# A minibinder for Cupriavidus arginine--tRNA ligase

Target, arginine--tRNA ligase from Cupriavidus: MASYCSRFARDFLDANLYFCSAKFTVARGGKVKAIDEAFREAESWYATAIANFAERHQIEFPLAYMEIHVKVTHQFAGRLLRLVRLYDRLFASTMFCNAAGSVSGSEREDTLRRAAKLISQIHLLCIPGNDKFAPDGSRLSTQASSAYKD

Starting binder: SDEEFREKVIKEVKKRLPKKDAEEAIKKIKESGEKNEHPMVILFEFFDETANIPSVSVLESLFELAKNQ

Backbone model:
């Protein structure tokens, strides 16, 4: 059936869902805490954002998502899928709000950029590196904490 | 069929969008068929990239067309 997914959601799931799912199963200690904190931040922000736009234009449309054949081996993979679905809901909701004149194009663009960044941060936490994490999940500074390598 | 749905989307775009936007969107939709990409995903991406989101009425018409696929 036809998909209503944004290009961001399709591209993110195609490129990253399997990778992140595998990394969730091997994450330990402070890294698990950091990932959980990133999820909590994203989930809280999305709940507020969706509520704000839903008040202005409440259209129920079928949100199709790509069929995922990767078996979920960790609860974080389920949370990641839910966030991507929430992104598509926000994508559609802000588009209707913009068409109705209640949200500017600039506000919509900023909202979607923040929404995408919150999801991408979880992917970044899955990337291997020299990073170490305190028990509270805060990132400990290291010389090789950069994701960029030659 | 998927070709019939794609033609319905193109027809609605020609009918409802300004001529310049319609021509550009239709080009992208036709290119998407060669890559087996869904025309509605391409169309919504086009609206986002150009920041030329059509009226609520047009959006509702497009979503209704997709719902009946």
């Amino acid at each position: 059936m036809a998909s209503y997914c944004s290009r961001f959601a399709r591209d993110f799931l195609d490129a990253n869902l399997y990778f992140c799912s595998a990394k969730f199963t091997v994450a330990r200690g402070g890294k698990v805490k950091a990932i959980d904190e990133a999820f909590r931040e994203a989930e809280s922000w999305y709940a507020t954002a969706i509520a704000n736009f839903a008040e202005r234009h409440q259209i129920e449309f079928p949100l199709a998502y790509m069929e995922i054949h990767v078996k979920v081996t960790h609860q974080f993979a389920g949370r990641l899928l839910r966030l991507v679905r929430l992104y598509d809901r926000l994508f559609a909701s802000t588009m209707f709000c913009n068409a109705a004149g209640s949200v500017s194009g600039s506000e919509r663009e900023d909202t979607l950029r923040r929404a995408a960044k919150l999801i991408s941060q979880i992917h970044l936490l899955c990337i291997p590196g020299n990073d170490k994490f305190a028990p509270d999940g805060s990132r400990l500074s290291t010389q090789a904490s950069s994701a960029y390598k030659d | 069929s998927d070709e019939e749905f794609r033609e319905k989307v193109i027809k609605e775009v020609k009918k409802r969008l300004p001529k310049k936007d319609a021509e550009e969107a239709i080009k992208k939709i036709k290119e998407s068929g060669e890559k087996n990409e869904h025309p509605m995903v391409i169309l919504f991406e086009f609206f986002d990239e150009t920041a030329n989101i059509p009226s609520v009425s047009v959006l509702e018409s497009l979503f209704e067309l997709a719902k009946n696929q």

Every structure and outcome here comes from prediction, with nothing measured.

## Helix 3 and the target's arginines

Q: Is there any binding benefit from E45D in the binder's helix 3 with S61D in helix 4?

A: Yes, a predicted benefit, and this mutant becomes the working design. The shorter D45 keeps the salt bridge to target R7, while position 61 makes no lasting contact either way. Binder H38 and V41 now meet target M66 and R7 respectively, though binder I53 leaves target R108. A shorter acid may seat the helix more closely, but neither mutation is tested alone.

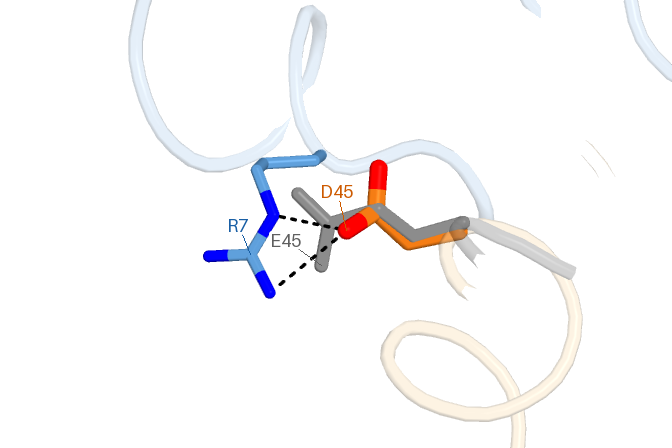
E45D beside target R7, with the old side chain gray, the new one orange and target residues blue. Here and below, any dashes link polar atoms that lie close in one sampled model; some don't hold up in repeat predictions, and the text doesn't count them.

Q: Would H38N, in the loop before helix 3, with V41E in that helix bind weaker or stronger than the working design?

A: Weaker, by prediction. H38 lies against target Y65 and M66 and hydrogen-bonds to the Y65 backbone, whereas N38 only grazes them. Position 41 trades packing on target C5 and R7 for a salt bridge to R10, which seems not to repay the losses here.

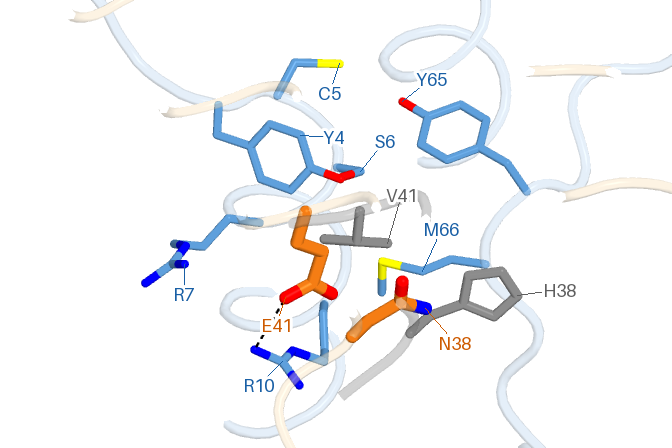
H38N and V41E near target C5, R7, R10, Y65 and M66.

## Helices 3 and 4 and the target's aromatic residues

Q: Would F44Y in helix 3 with E60L in helix 4 be a gain or a loss for binding?

A: A predicted gain, and both mutations carry forward. Y44 keeps target F91 but gives up the contacts F44 had with Y65 and M95. Where E60 touches only target F96, L60 also reaches I59 and F61. Leucine suits these nonpolar neighbors better than an acid and plausibly drives the gain, though the pair is not separated.

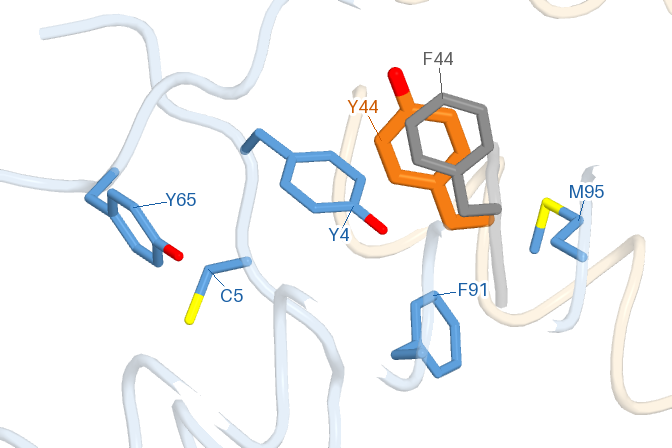
F44Y near target Y65, F91 and M95.

Q: Does binding benefit from P54Q, in the loop before helix 4, with F63D in that helix?

A: No, the pair is a large predicted liability, and no reliable complex emerges. P54 only brushes target A99, but F63 nestles among target F61, P62, A92 and F96. Burying a charge there is probably costly, and losing proline may also loosen the loop.

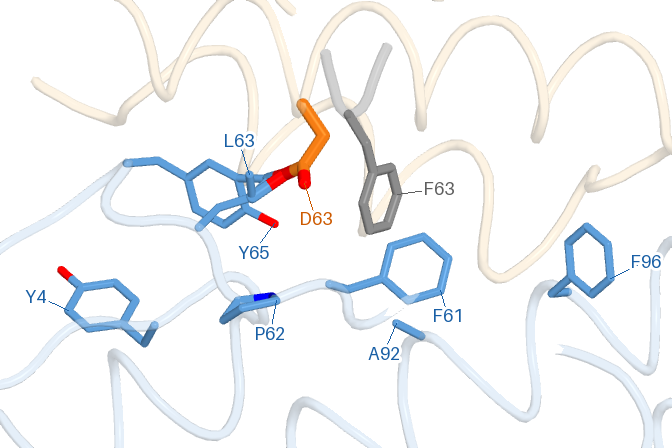
F63D among target F61, P62, A92 and F96.

Q: Would A66I in helix 4 with Q69D at the binder's tail bind weaker or stronger?

A: Much weaker, by prediction. I66 rests on target A64, which the alanine hardly reaches, and position 69 has no stable contact before or after. The contacts do not explain the drop.

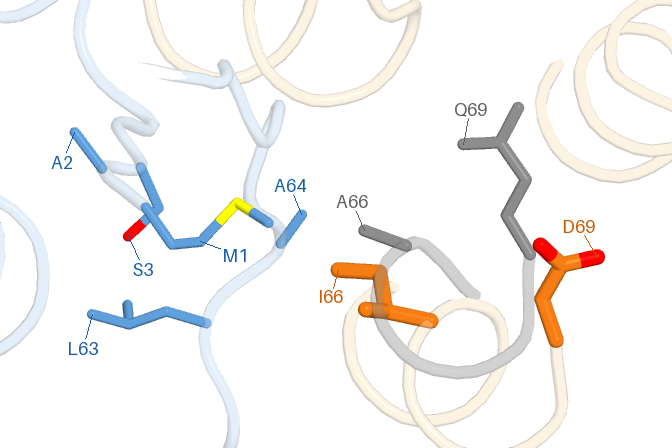
A66I and Q69D near target L63 and A64.

Q: Would F5W in helix 1 with L59R in helix 4 be a gain or a loss?

A: A large predicted loss, with no dependable binding arrangement. Binder F5 has no regular contact with the target, while L59 sits against target M95 and F96. That greasy surface probably cannot accommodate arginine's charge, although tryptophan could also disturb the binder's fold.

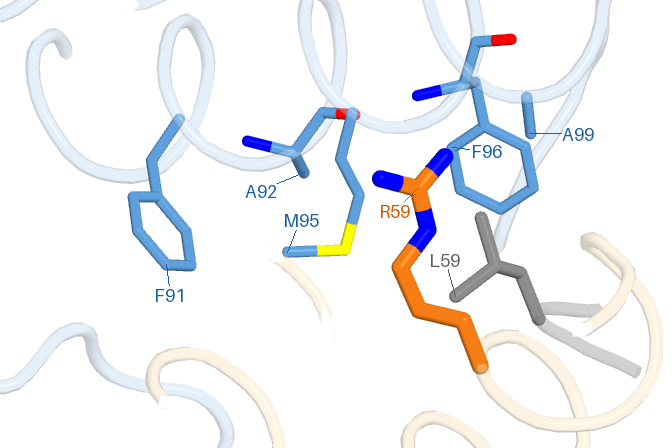
L59R, laid onto the earlier design's pose, near target M95 and F96.

Q: Is there any benefit from Y44F in helix 3 with A51G in the following loop?

A: Yes, a predicted benefit, and the working design takes both. The restored phenylalanine keeps target F91 and adds C5, while position 51 stays clear of the target. Dropping the hydroxyl may suit this nonpolar spot, or glycine may help the loop turn.

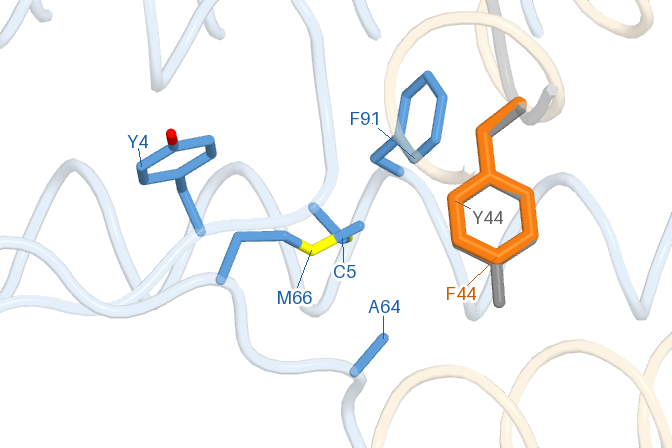
Y44F near target C5 and F91.

## The surface around target M95

Q: Would I53V, in the loop before helix 4, with L59I in that helix bind weaker or stronger?

A: The prediction is much weaker. I53 spans target M95, N98, A99 and R108, but the smaller valine reaches only A99. Isoleucine at 59 keeps target M95 and loses F96. Both mutations preserve hydrophobicity, so length and branching appear to matter too.

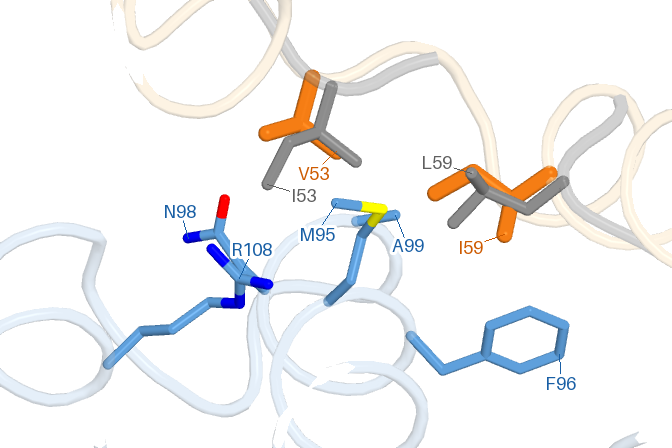
I53V and L59I near target M95, F96, N98, A99 and R108.

Q: Would M40I with F44M, both in helix 3, be a gain or a loss?

A: A predicted loss. I40 gives up the methionine's contact with target M66. M44 keeps target F91 and exchanges C5 for M95, but a flexible chain may fit F91 less well than a flat ring does.

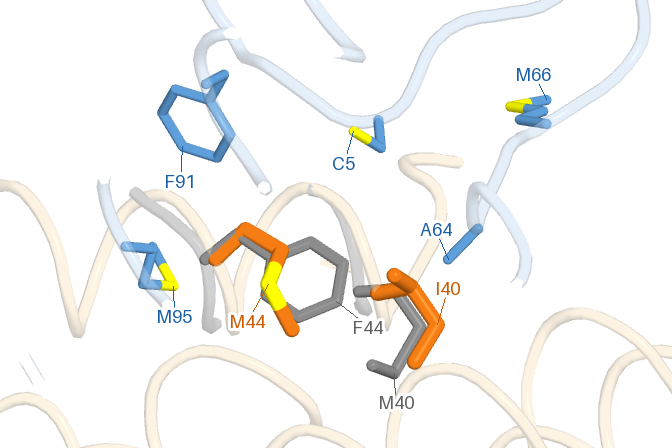
M40I and F44M near target C5, M66, F91 and M95.

Q: Does binding benefit from I42V with F46Y, also in helix 3?

A: Yes, a predicted benefit, and both join the working design. Neither original residue holds a target contact. Afterward V42 just skims target R7, Y46 remains out of touch, and binder E37 gains a salt bridge to R7. The effect may be indirect, through how helix 3 sits.

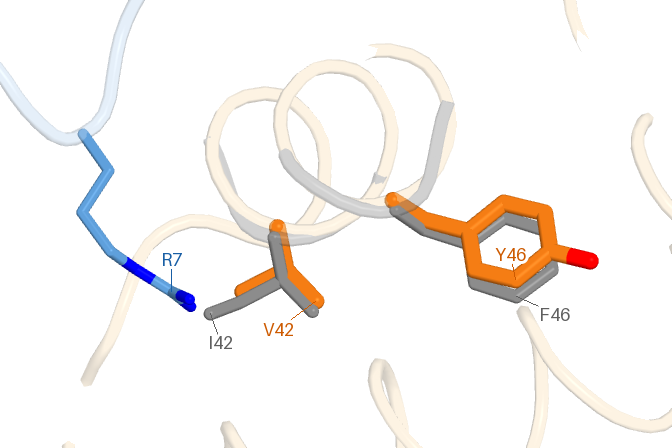
I42V and F46Y near target R7.

Q: Would I53K in the loop with F63Y in helix 4 bind weaker or stronger?

A: Far weaker, by prediction, and the binder cannot be placed with confidence. Lysine brings charge to where I53 covers target M95, N98 and A99. Tyrosine adds a hydroxyl where F63 fits against target P62, L63, A92 and F96. Either polar group could be hard to bury.

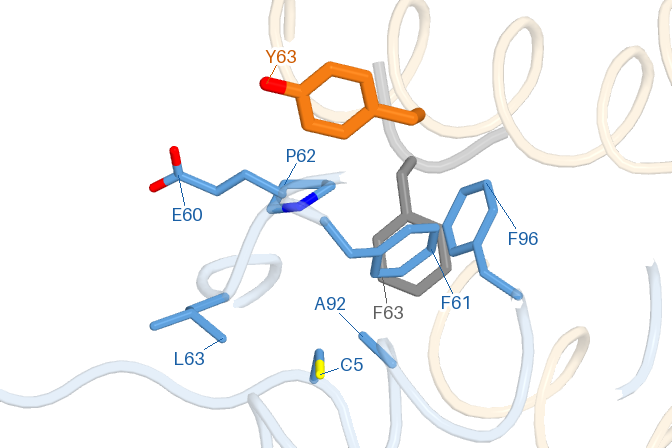
F63Y among target P62, L63, A92 and F96.

## The helix 3 edge and the nonpolar center

Q: In the present working design, would H38N in the loop with V41E in helix 3 be a gain or a loss?

A: Neither, as predicted binding is about level, and the working design stays. This time H38 has no backbone hydrogen bond to lose, and N38 retains target M66. V41 touches target Y4, C5 and R7, while E41 drops C5, reaches R10 and M66, hydrogen-bonds to Y4 and forms a salt bridge with R7. The cost of this pair seems to depend on its surroundings.

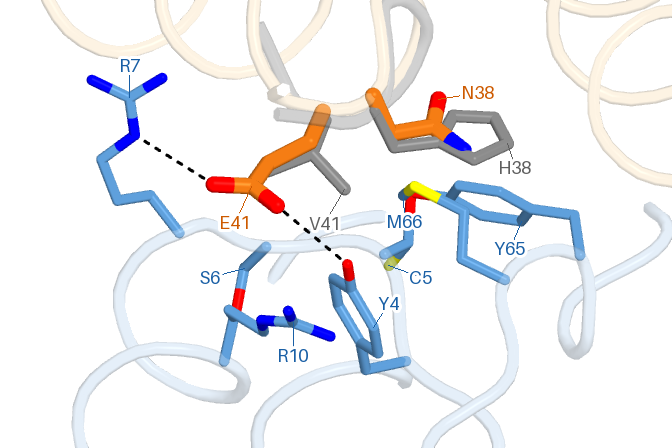
H38N and V41E near target Y4, R7, R10 and M66.

Q: Is there any benefit from H38N in the loop with L59Q in helix 4?

A: None. It is a severe predicted liability, leaving no trustworthy model of the complex. H38 touches target M66, and L59 covers target M95 and F96. Since the previous mutant tolerates N38, suspicion falls on glutamine, whose amide is polar even without a charge.

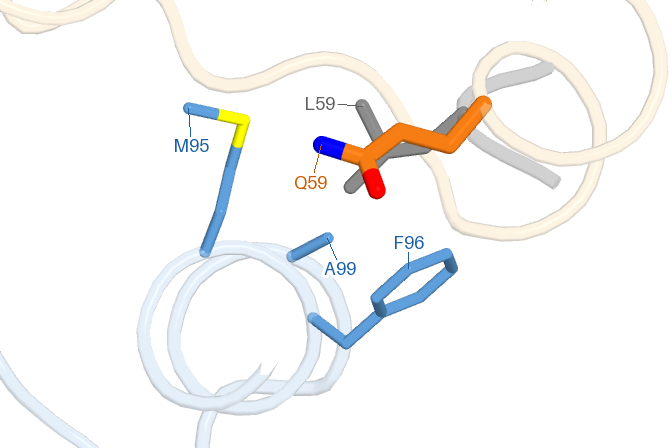
L59Q, laid onto the earlier design's pose, near target M95 and F96.

Q: Would G33K in helix 2 with F44Y in helix 3 bind weaker or stronger?

A: Much weaker, the prediction says. Position 33 stays off the target, and Y44 adds target C5 and A64 to the F91 contact. In helix 4, however, binder V56, F63 and E64 lose target I59, A92 and P62 respectively. Either mutation might be shifting the binder.

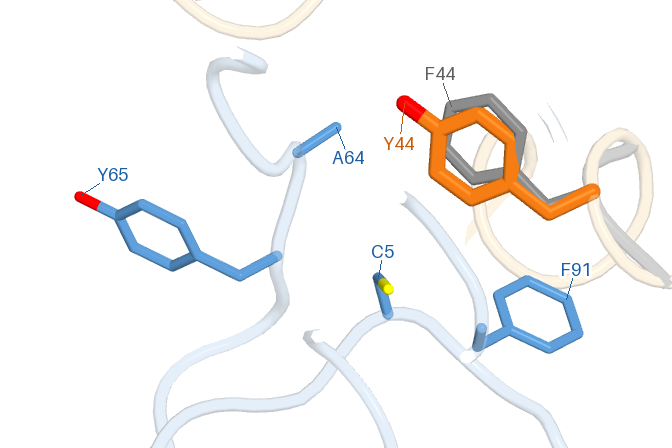
F44Y near target C5, A64 and F91.

Q: Would K30E in helix 2 with F44Y in helix 3 be a gain or a loss?

A: A predicted loss, though a smaller one. Position 30 never settles on the target, and Y44 touches target C5 and L63 as well as F91. Binder V56 and E64 again lose their target partners I59 and P62, and binder L60 loses target F61. The recurrence suggests that tyrosine displaces helix 4 in this design, although an earlier mutant improved while acquiring it alongside L60.

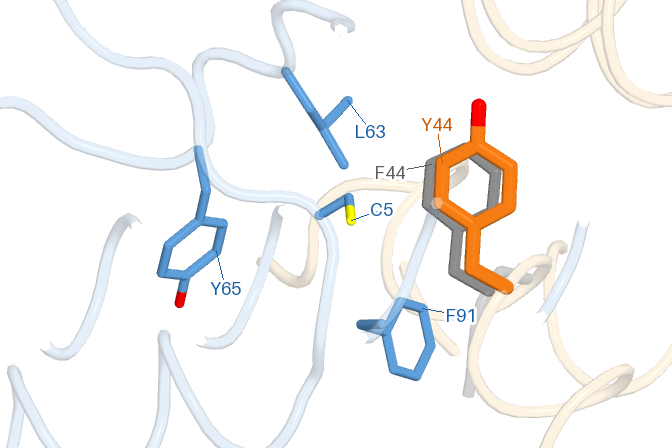
F44Y near target C5, L63 and F91.

## The helices flanking target F96

Q: Does binding benefit from M40F in helix 3 with V56I in helix 4?

A: No, they are a major predicted liability. M40 has no persistent contact at this stage, and F40 scarcely reaches target C5. Like the valine, I56 meets target I59, F96, A99 and A100. Crowding is possible, but the contacts leave the result unexplained.

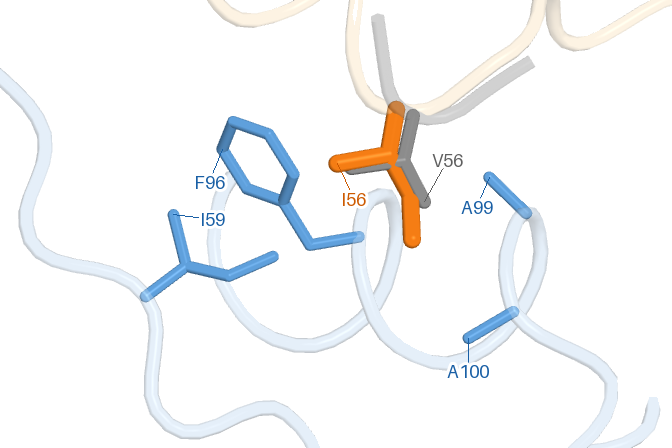
V56I among target I59, F96, A99 and A100.

Q: Would V42T in helix 3 with L59I in helix 4 bind weaker or stronger?

A: Far weaker, as modelled. Position 42 only grazes target R7 either way. Isoleucine at 59 again keeps target M95 but loses F96, and binder F63 also slips off F96. Branching close to the backbone probably fits here less well than leucine's shape.

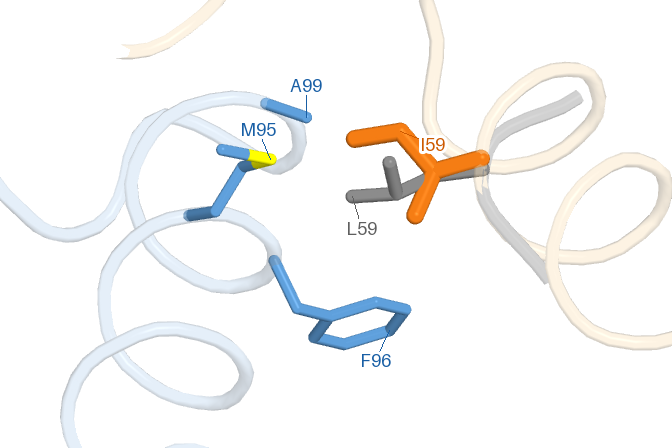
L59I near target M95, F96 and A99.

## The whole interface

The best design is the working design that took up I42V and F46Y. It also carries E45D, A51G, E60L and S61D, with phenylalanine restored at 44. Its modelled interface is confident, and it is predicted to bind far better than the start.

Final binder: SDEEFREKVIKEVKKRLPKKDAEEAIKKIKESGEKNEHPMVVLFDYFDETGNIPSVSVLLDLFELAKNQ

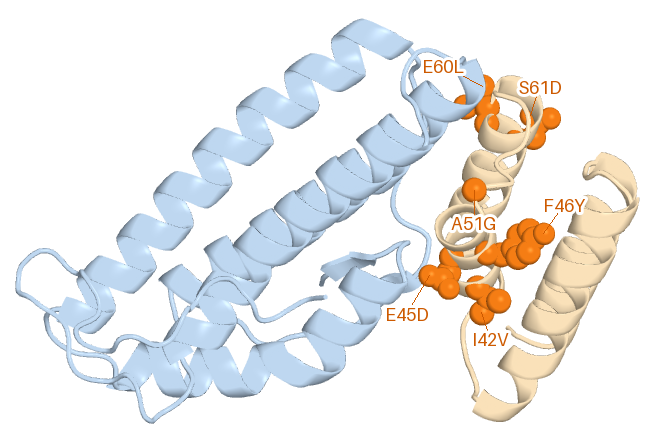
The final complex, with the target pale blue, the binder pale orange and side chains that differ from the start as orange spheres.

The predictions favor a closely fitted nonpolar center. Binder I53 covers target M95, N98 and A99, while binder V56, L59, L60 and F63 surround target F96. Phenylalanines at binder 44 and 47 meet target F91 and M95 respectively.

Around that center they favor acids facing arginines: binder E37 with target R7 and R10, D45 with R7, and D48 with R108. The edge at binder 38 and 41 is more forgiving, though asparagine and glutamate there bring no predicted gain.

They disfavor polar or charged side chains at binder 53, 59 and 63, and even close substitutes such as valine at 53 or isoleucine at 56 and 59. At 44, phenylalanine looks safer than tyrosine or methionine. Because the mutations come in pairs, each preference is an inference, best supported for leucine at 59.